How does a small helical protein hold on to a surface where exposed leucines lie among charged side chains and glycine-rich loops? It has to cover the nonpolar patches while finding partners for the polar groups it takes away from water. That is the problem posed by this site on a metal ABC transporter ATP-binding protein from Nocardia.

Here is the target: MRLSGARLSFGERTLWEGLDLEVEAGEFIAVLGPNGSGKTSMLRMLLGQVALSAGTAEVAGAPARLGNPAIGYVPQQKTIEGGAQLRGVDLVGLGVDGHRWGIGFRGRNHRKRKVAEAISAVGAEQFAYAPLDALSGGEQQRLRVAQALAGDPKVLLCDEPLLSLDLANQRLVSELIDKRRRSHDTAVLFVTHEINPILPLVDRVLYLVDGQFRIGTPDEVMNSETLSELYGTEVDVLRVRGRLVVVGTGDAMDALGESGAAHCHGENRHNHGAHRSEARA

And here is our first parent, a 63-residue minibinder with three helices: MSEEELNEYYREWAKEFDLETLESMEDDLESTLREYGGFLKPNYDYMLEEAQQEIAEKRRRQQ

Backbone model:
Amino acid sequence: MRLSGARLSFGERTLWEGLDLEVEAGEFIAVLGPNGSGKTSMLRMLLGQVALSAGTAEVAGAPARLGNPAIGYVPQQKTIEGGAQLRGVDLVGLGVDGHRWGIGFRGRNHRKRKVAEAISAVGAEQFAYAPLDALSGGEQQRLRVAQALAGDPKVLLCDEPLLSLDLANQRLVSELIDKRRRSHDTAVLFVTHEINPILPLVDRVLYLVDGQFRIGTPDEVMNSETLSELYGTEVDVLRVRGRLVVVGTGDAMDALGESGAAHCHGENRHNHGAHRSEARA
Amino acid sequence: MSEEELNEYYREWAKEFDLETLESMEDDLESTLREYGGFLKPNYDYMLEEAQQEIAEKRRRQQ
Repeated sequence: MRLSGARLSFGERTLWEGLDLEVEAGEFIAVLGPNGSGKTSMLRMLLGQVALSAGTAEVAGAPARLGNPAIGYVPQQKTIEGGAQLRGVDLVGLGVDGHRWGIGFRGRNHRKRKVAEAISAVGAEQFAYAPLDALSGGEQQRLRVAQALAGDPKVLLCDEPLLSLDLANQRLVSELIDKRRRSHDTAVLFVTHEINPILPLVDRVLYLVDGQFRIGTPDEVMNSETLSELYGTEVDVLRVRGRLVVVGTGDAMDALGESGAAHCHGENRHNHGAHRSEARA
Repeated sequence: MSEEELNEYYREWAKEFDLETLESMEDDLESTLREYGGFLKPNYDYMLEEAQQEIAEKRRRQQ
């Protein structure tokens, strides 16, 4: 995947510009930043839903466009309430490009084999035949990962895939994605608001704040100097037993850490996006 | 691969499922396409179309 001089704007608002990024096969990139920084918009651009305002984007040797078969997409966990009777195996089956293997009995057998492989890859054998509404959020998210993997993607785009999961399921889901990228050389863009669950897995960080960005290793980006420059205020980054703890001045810095979402704070940053319910949910 | 071949494949695929499963698949596909701006394989449009046609056919047979 390659971005060259990439700019994304909506009307007069520029989310980011001059972005140069080359992602290698099997590389794990964490995409961080406050809500409204353009993280989700970057995924939508790579998926071809939103055009760049300047520069270029390529995925698996092709321009970013709708319907790129090289892309797998893991959505944010959503709540499913009553009436959803879709079995896990049928959900995962939606991720298979069965038509590429021919019409009739051989195409059906190939699809069924791909579904079984994807279910096994996420350890879902015990619950894959159950209706989705009978499953936990963690079990549903594992099946969504299996759905995204079933097409054998070269690039996996993940949109807050750990949100609303407990710590055990956060670890399980992130390790499944890491195992896949290592075993199949799948490039991963992992959009999240919290790096600690995935910190040991991350090769590079792309951090987006208010039209600016930084890219590099976790050590190069996740430090007091770099984050203070990005946020335009004093931010301390501490390393405690392998975890990053972000400490700032005043109450708004408390939400950059484990207690909430406020990494977009600062006197010059009184944008009310830091208090959006999605940022706090 | 032709549009007719895609339609034929997904028509036969849709016949593999009962009405309740097809209705649940329709809900998932519509939600995915609406919420995320098209999830993102060309075949999802064909899946949805053929599932909807098979739903209509199965409902008609129940009458």

All structures and shifts in binding come from computation, and none has been checked by experiment.

## S24A

We begin on binder helix 2, where S24 rests against target L86. With alanine there, predicted affinity is higher. A24 keeps that contact and adds target Q85. A methyl group probably suits the neighboring leucine better than a hydroxyl does, and alanine also favors a helix. This variant becomes the parent.

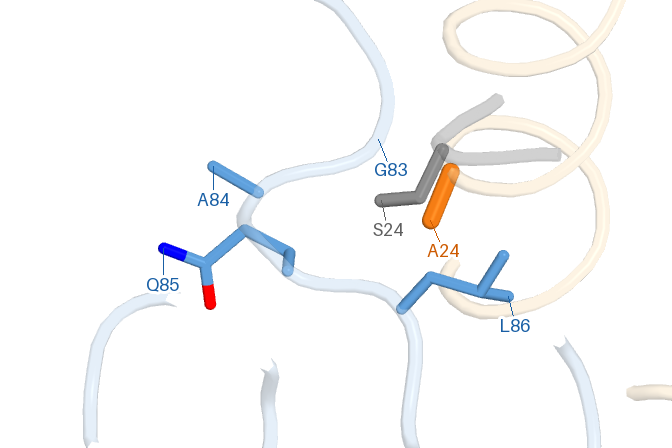
S24A beside target Q85 and L86, with the old side chain gray, the new one orange and target residues blue. Dashes in these pictures mark polar contacts in a single prediction; some don't hold up in repeat predictions, and the text doesn't count them.

## L40Y and P42Y

In the loop after helix 2, L40 lies against target L47 and Y73, and P42 against target G67. Making both tyrosine brings a large predicted loss. The binder shifts, the rings only graze target Y73 and G67, and contacts near the binder's N terminus disappear. The loop may lack room, though either mutation could be responsible.

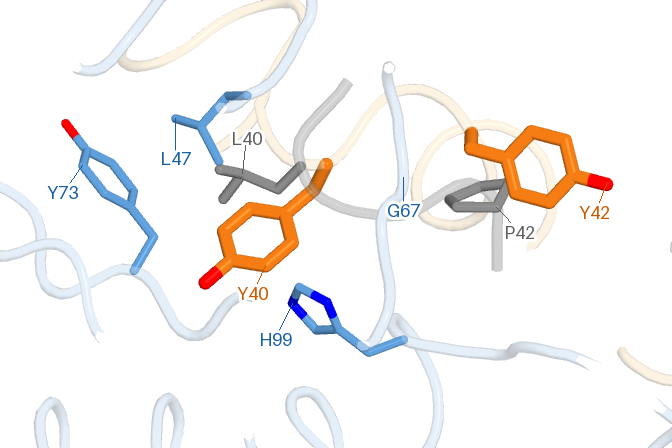
L40Y and P42Y with target L47, G67, Y73 and H99.

## F17T and S31I

F17, in the first loop, brushes target D90, while S31 on helix 2 hydrogen-bonds to the backbone of target E81 and G82. The double variant ranks far lower, and its placement is uncertain. Isoleucine cannot make those side-chain bonds, and losing phenylalanine may loosen the binder's core, but we cannot separate the effects.

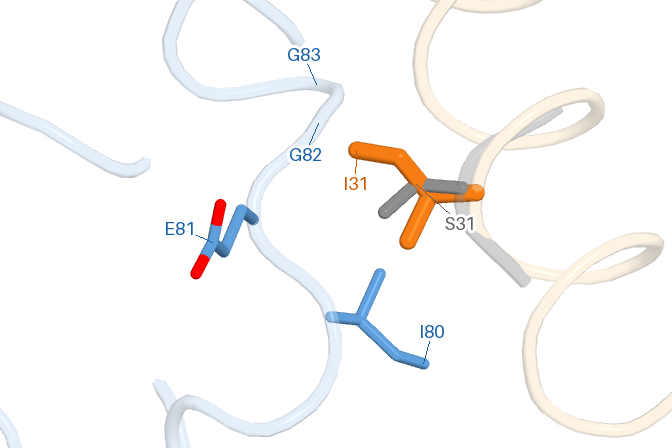
S31I, overlaid on the parent's pose, near target I80, E81 and G82.

## M25L

M25 on helix 2 touches target D90 and L94. Leucine is predicted to diminish binding sharply. L25 meets target L86 and L94, but both it and binder T21 lose target D90, and binder Y10 loses target H99. Perhaps methionine's flexible, unbranched chain fits in a way leucine cannot copy.

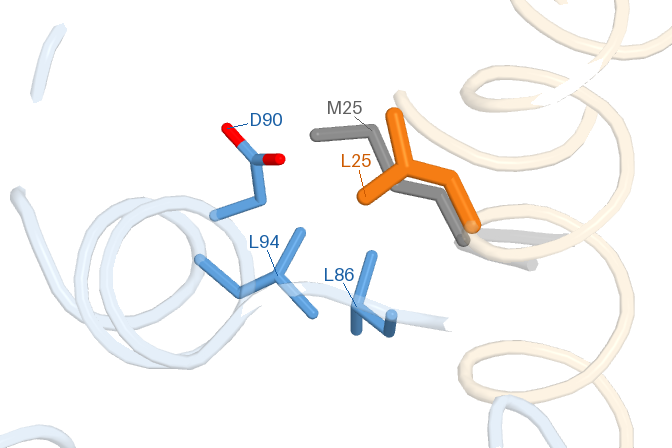
M25L among target L86, D90 and L94.

## M47Y

From helix 3, M47 also leans on target L94. The tyrosine variant is expected to be a much weaker binder. No reliable bound arrangement emerges, so we can only suspect that a rigid, polar-tipped ring fits poorly beside that leucine.

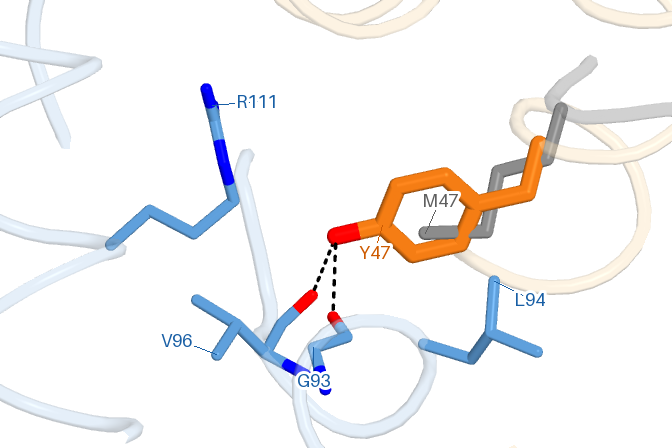
M47Y with target G93, L94, V96 and R111.

## M1T and Y44Q

The binder's first residue contacts target H99. Y44, on helix 3, sits against target L94 and hydrogen-bonds to target Q147. Together, the mutations give a predicted gain. T1 only skims the histidine, Q44 bonds to the backbone of target L94, and binder E35 settles against target K78. A slimmer polar side chain may suit position 44, although neither mutation is tested alone. We carry both forward.

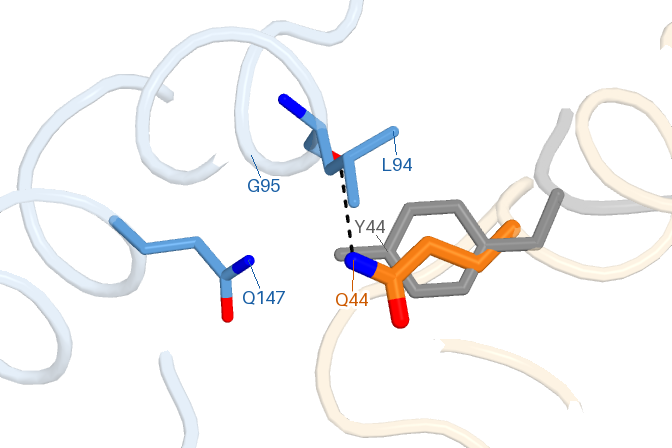
Y44Q near target L94, G95 and Q147.

## G38F

G38, in the loop after helix 2, makes glancing contact with target Q49. With phenylalanine, predicted affinity is far lower. The binder cannot be placed with confidence, leaving no contacts to explain why the ring fares poorly in this parent.

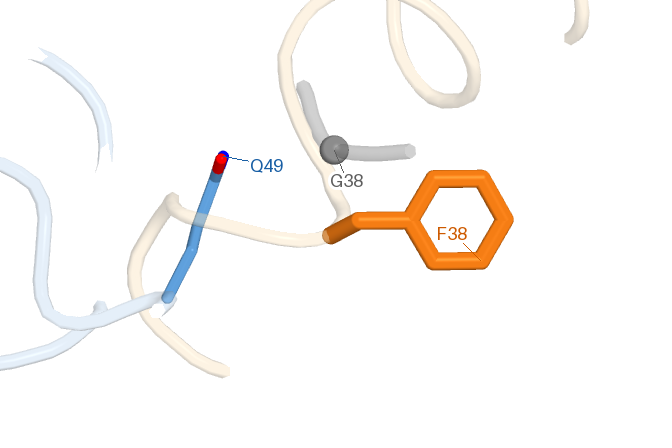
G38F, overlaid on the parent's pose, beside target Q49.

## T21L

Early in helix 2, T21 sits against target D90. The leucine variant ranks much lower and has no dependable docking position. One plausible reason is that a larger side chain crowds the aspartate.

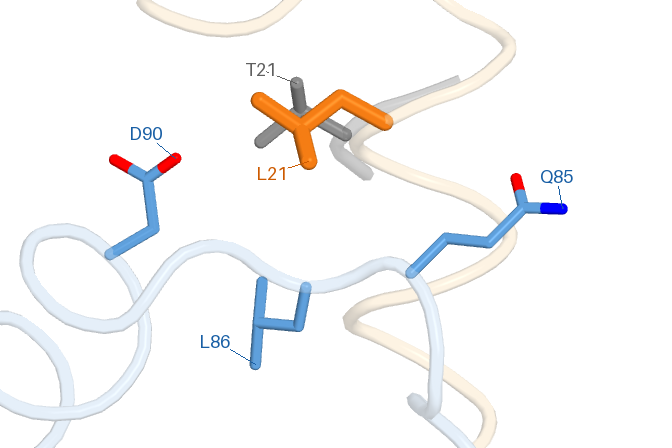
T21L, overlaid on the parent's pose, with target Q85, L86 and D90.

## E8G and E16Q

Now to helix 1, where E8 touches target I103, and E16 lies along target R108 and forms a salt bridge with target R111. Replacing both produces a large predicted loss. The binder docks differently, with G8 lacking a steady partner and Q16 just reaching target R87. Glycine may destabilize the helix, and glutamine gives up the charge; either could matter.

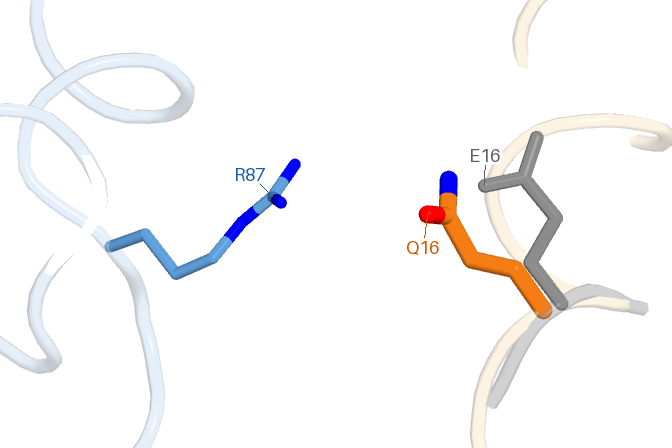
E16Q near target R87, with the parent overlaid on the new pose.

## L6V and N43Q

L6 on helix 1 contacts target H99, and loop residue N43 hydrogen-bonds to target D97. Shortening one and lengthening the other leaves predicted affinity much lower. In a different pose, V6 meets target W101, while Q43 makes only faint contacts around target D97. Side-chain reach seems to matter at one or both positions.

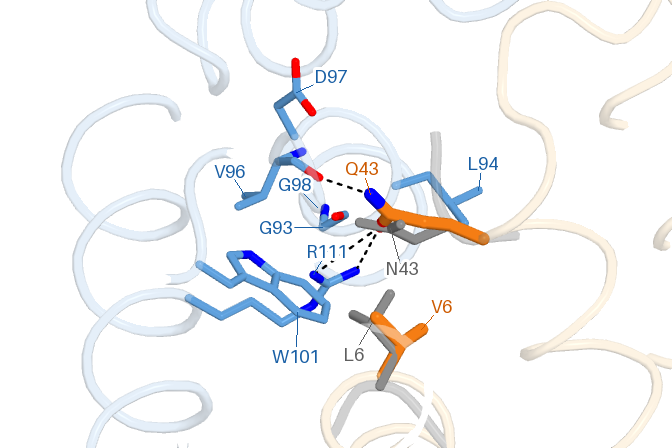
N43Q and L6V with target L94, D97, G98 and W101, the parent overlaid on the new pose.

## A24S and K41H

A24 touches target Q85 and L86. Loop residue K41 has a salt bridge to target D97, a contact with target G95 and a hydrogen bond to the backbone of target I71. With both mutated, the ranking is essentially unchanged. S24 retains target L86, H41 lies against target G95 and Q147, and binder Y10 and P42 pick up target D97, possibly offsetting the lost interactions. The parent keeps A24 and K41.

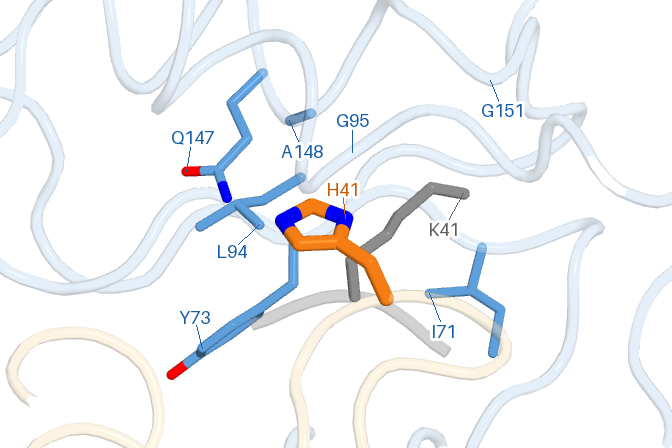
K41H among target I71, Y73, G95 and Q147.

## D27A and G38F

D27 on helix 2 rests on target G82, and G38 still brushes target Q49. This pair is predicted to boost binding. A27 keeps its glycine contact, F38 spreads over target L47, Q49 and Y73, and binder Y36 gains contact with target K78, including a hydrogen bond to its backbone.

Recall that G38F alone ranks far below this same parent. Removing the aspartate may allow a seating in which the ring becomes useful, though we never see D27A by itself. Both mutations join the parent.

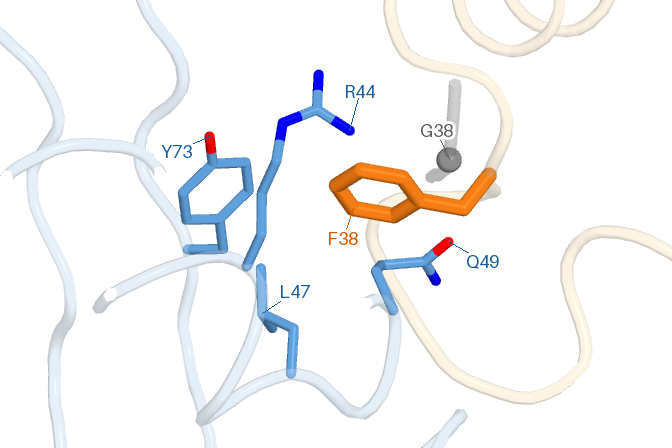
G38F with target R44, L47, Q49 and Y73.

## E16D and T32R

E16 pairs with target R111 and touches target R108, while T32 on helix 2 grazes target K78. This variant ranks far lower. D16 forms salt bridges with both arginines, but R32 lands near target R144, and binder D28, S31 and Y36 lose polar bonds to target K78. Repulsion between positive charges is a likely contributor, although the shorter acid may also cost something.

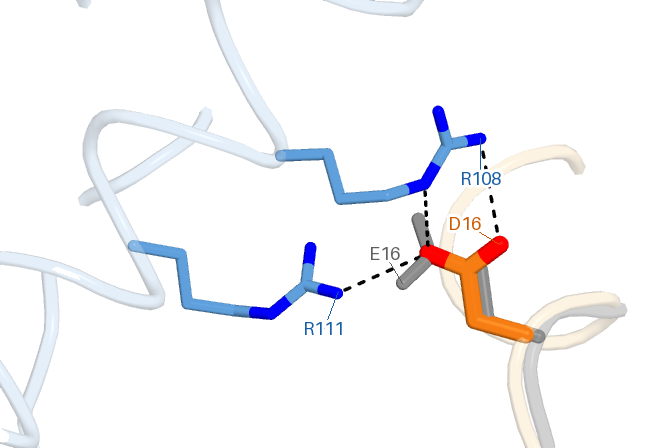
E16D beside target R108 and R111.

## Y36F and N43H

At the end of helix 2, Y36 lies against target P75 and K78 and hydrogen-bonds to the target backbone at Q76 and K78. N43 bonds to target D97 and H99. Mutating both is expected to give a far weaker binder. F36 touches target P75 and Q147, and H43 hardly reaches target L94 and D97. Lost hydrogen bonds at either position could account for the drop.

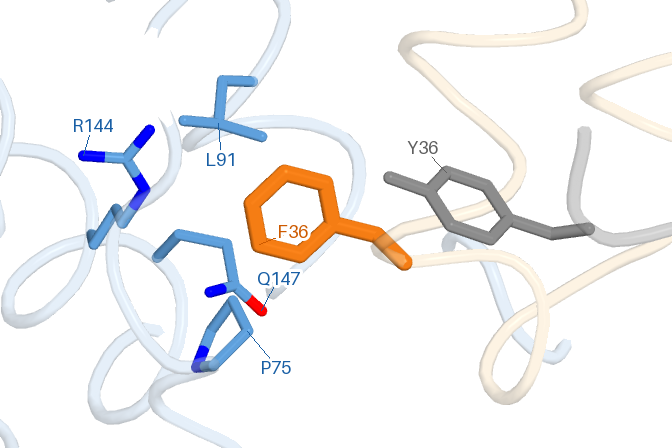
Y36F near target P75 and Q147, with the parent overlaid on the new pose.

## E16D and T21K

Here we shorten E16, the partner of target R108 and R111, and put lysine in place of T21, next to target D90. The predicted loss is large, and no trustworthy pose results. Lysine could in principle pair with the aspartate, but its bulk, or the reduced reach of D16, may outweigh that attraction.

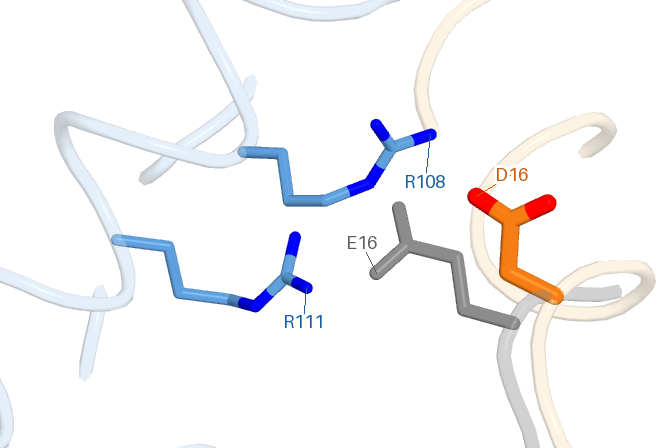
E16D, overlaid on the parent's pose, with target R108 and R111.

## L40I

In the current parent, loop residue L40 nestles against target Y73 and P75. Its isomer isoleucine ranks much lower. I40 keeps both partners, while binder S31 loses its hydrogen bond to target K78. These contacts hardly explain so large a drop; branching next to the backbone might strain the loop.

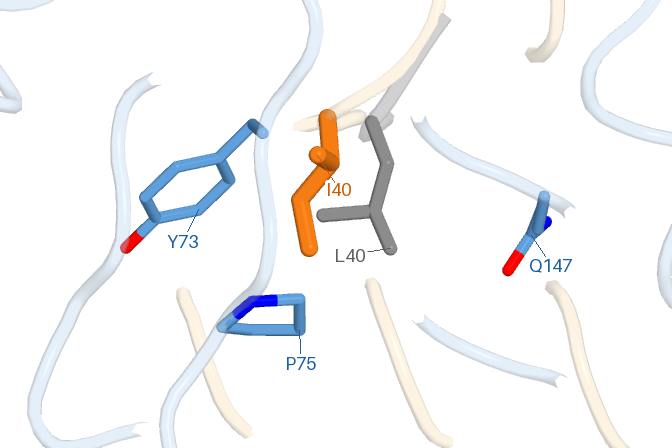
L40I with target Y73, P75 and Q147.

## What this target wants

The best design carries M1T, S24A, D27A, G38F and Y44Q. It ranks far higher than the start, and its interface is predicted with confidence.

Its sequence is: TSEEELNEYYREWAKEFDLETLEAMEADLESTLREYGFFLKPNQDYMLEEAQQEIAEKRRRQQ

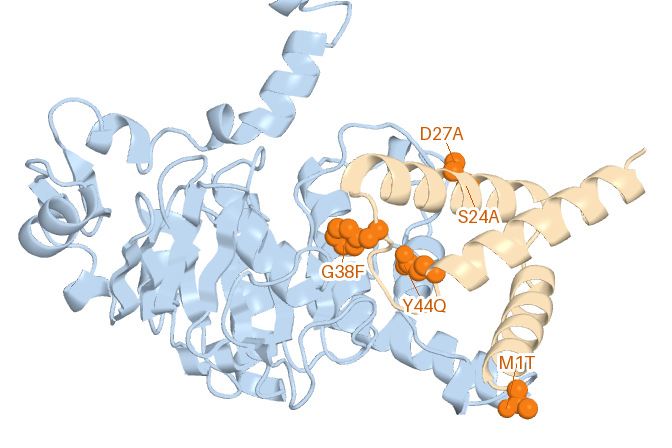
The final complex, with the target pale blue, the binder pale orange and side chains that differ from the start as orange spheres.

At the center, the predictions favor covering target L94 with binder W13, L29 and flexible methionines at 25 and 47. Along helix 2, they favor small side chains: threonine at 21 against target D90, and alanines at 24 and 27. In the following loop, they favor leucine at 40 and phenylalanine at 38 over target Y73, the ring only in company with A27.

Around these patches, they favor polar groups with matching reach: E16 for target R111, N43 for target D97 and H99, and Y36 and Q44 for the target backbone. These preferences come from paired mutations, so they are less certain.

The predictions argue against extra bulk at binder positions 21 and 47, and probably against positive charge near target R144. They also caution against treating similar hydrophobic residues as interchangeable, since at 25 and 40 a small change of shape brings a large predicted loss.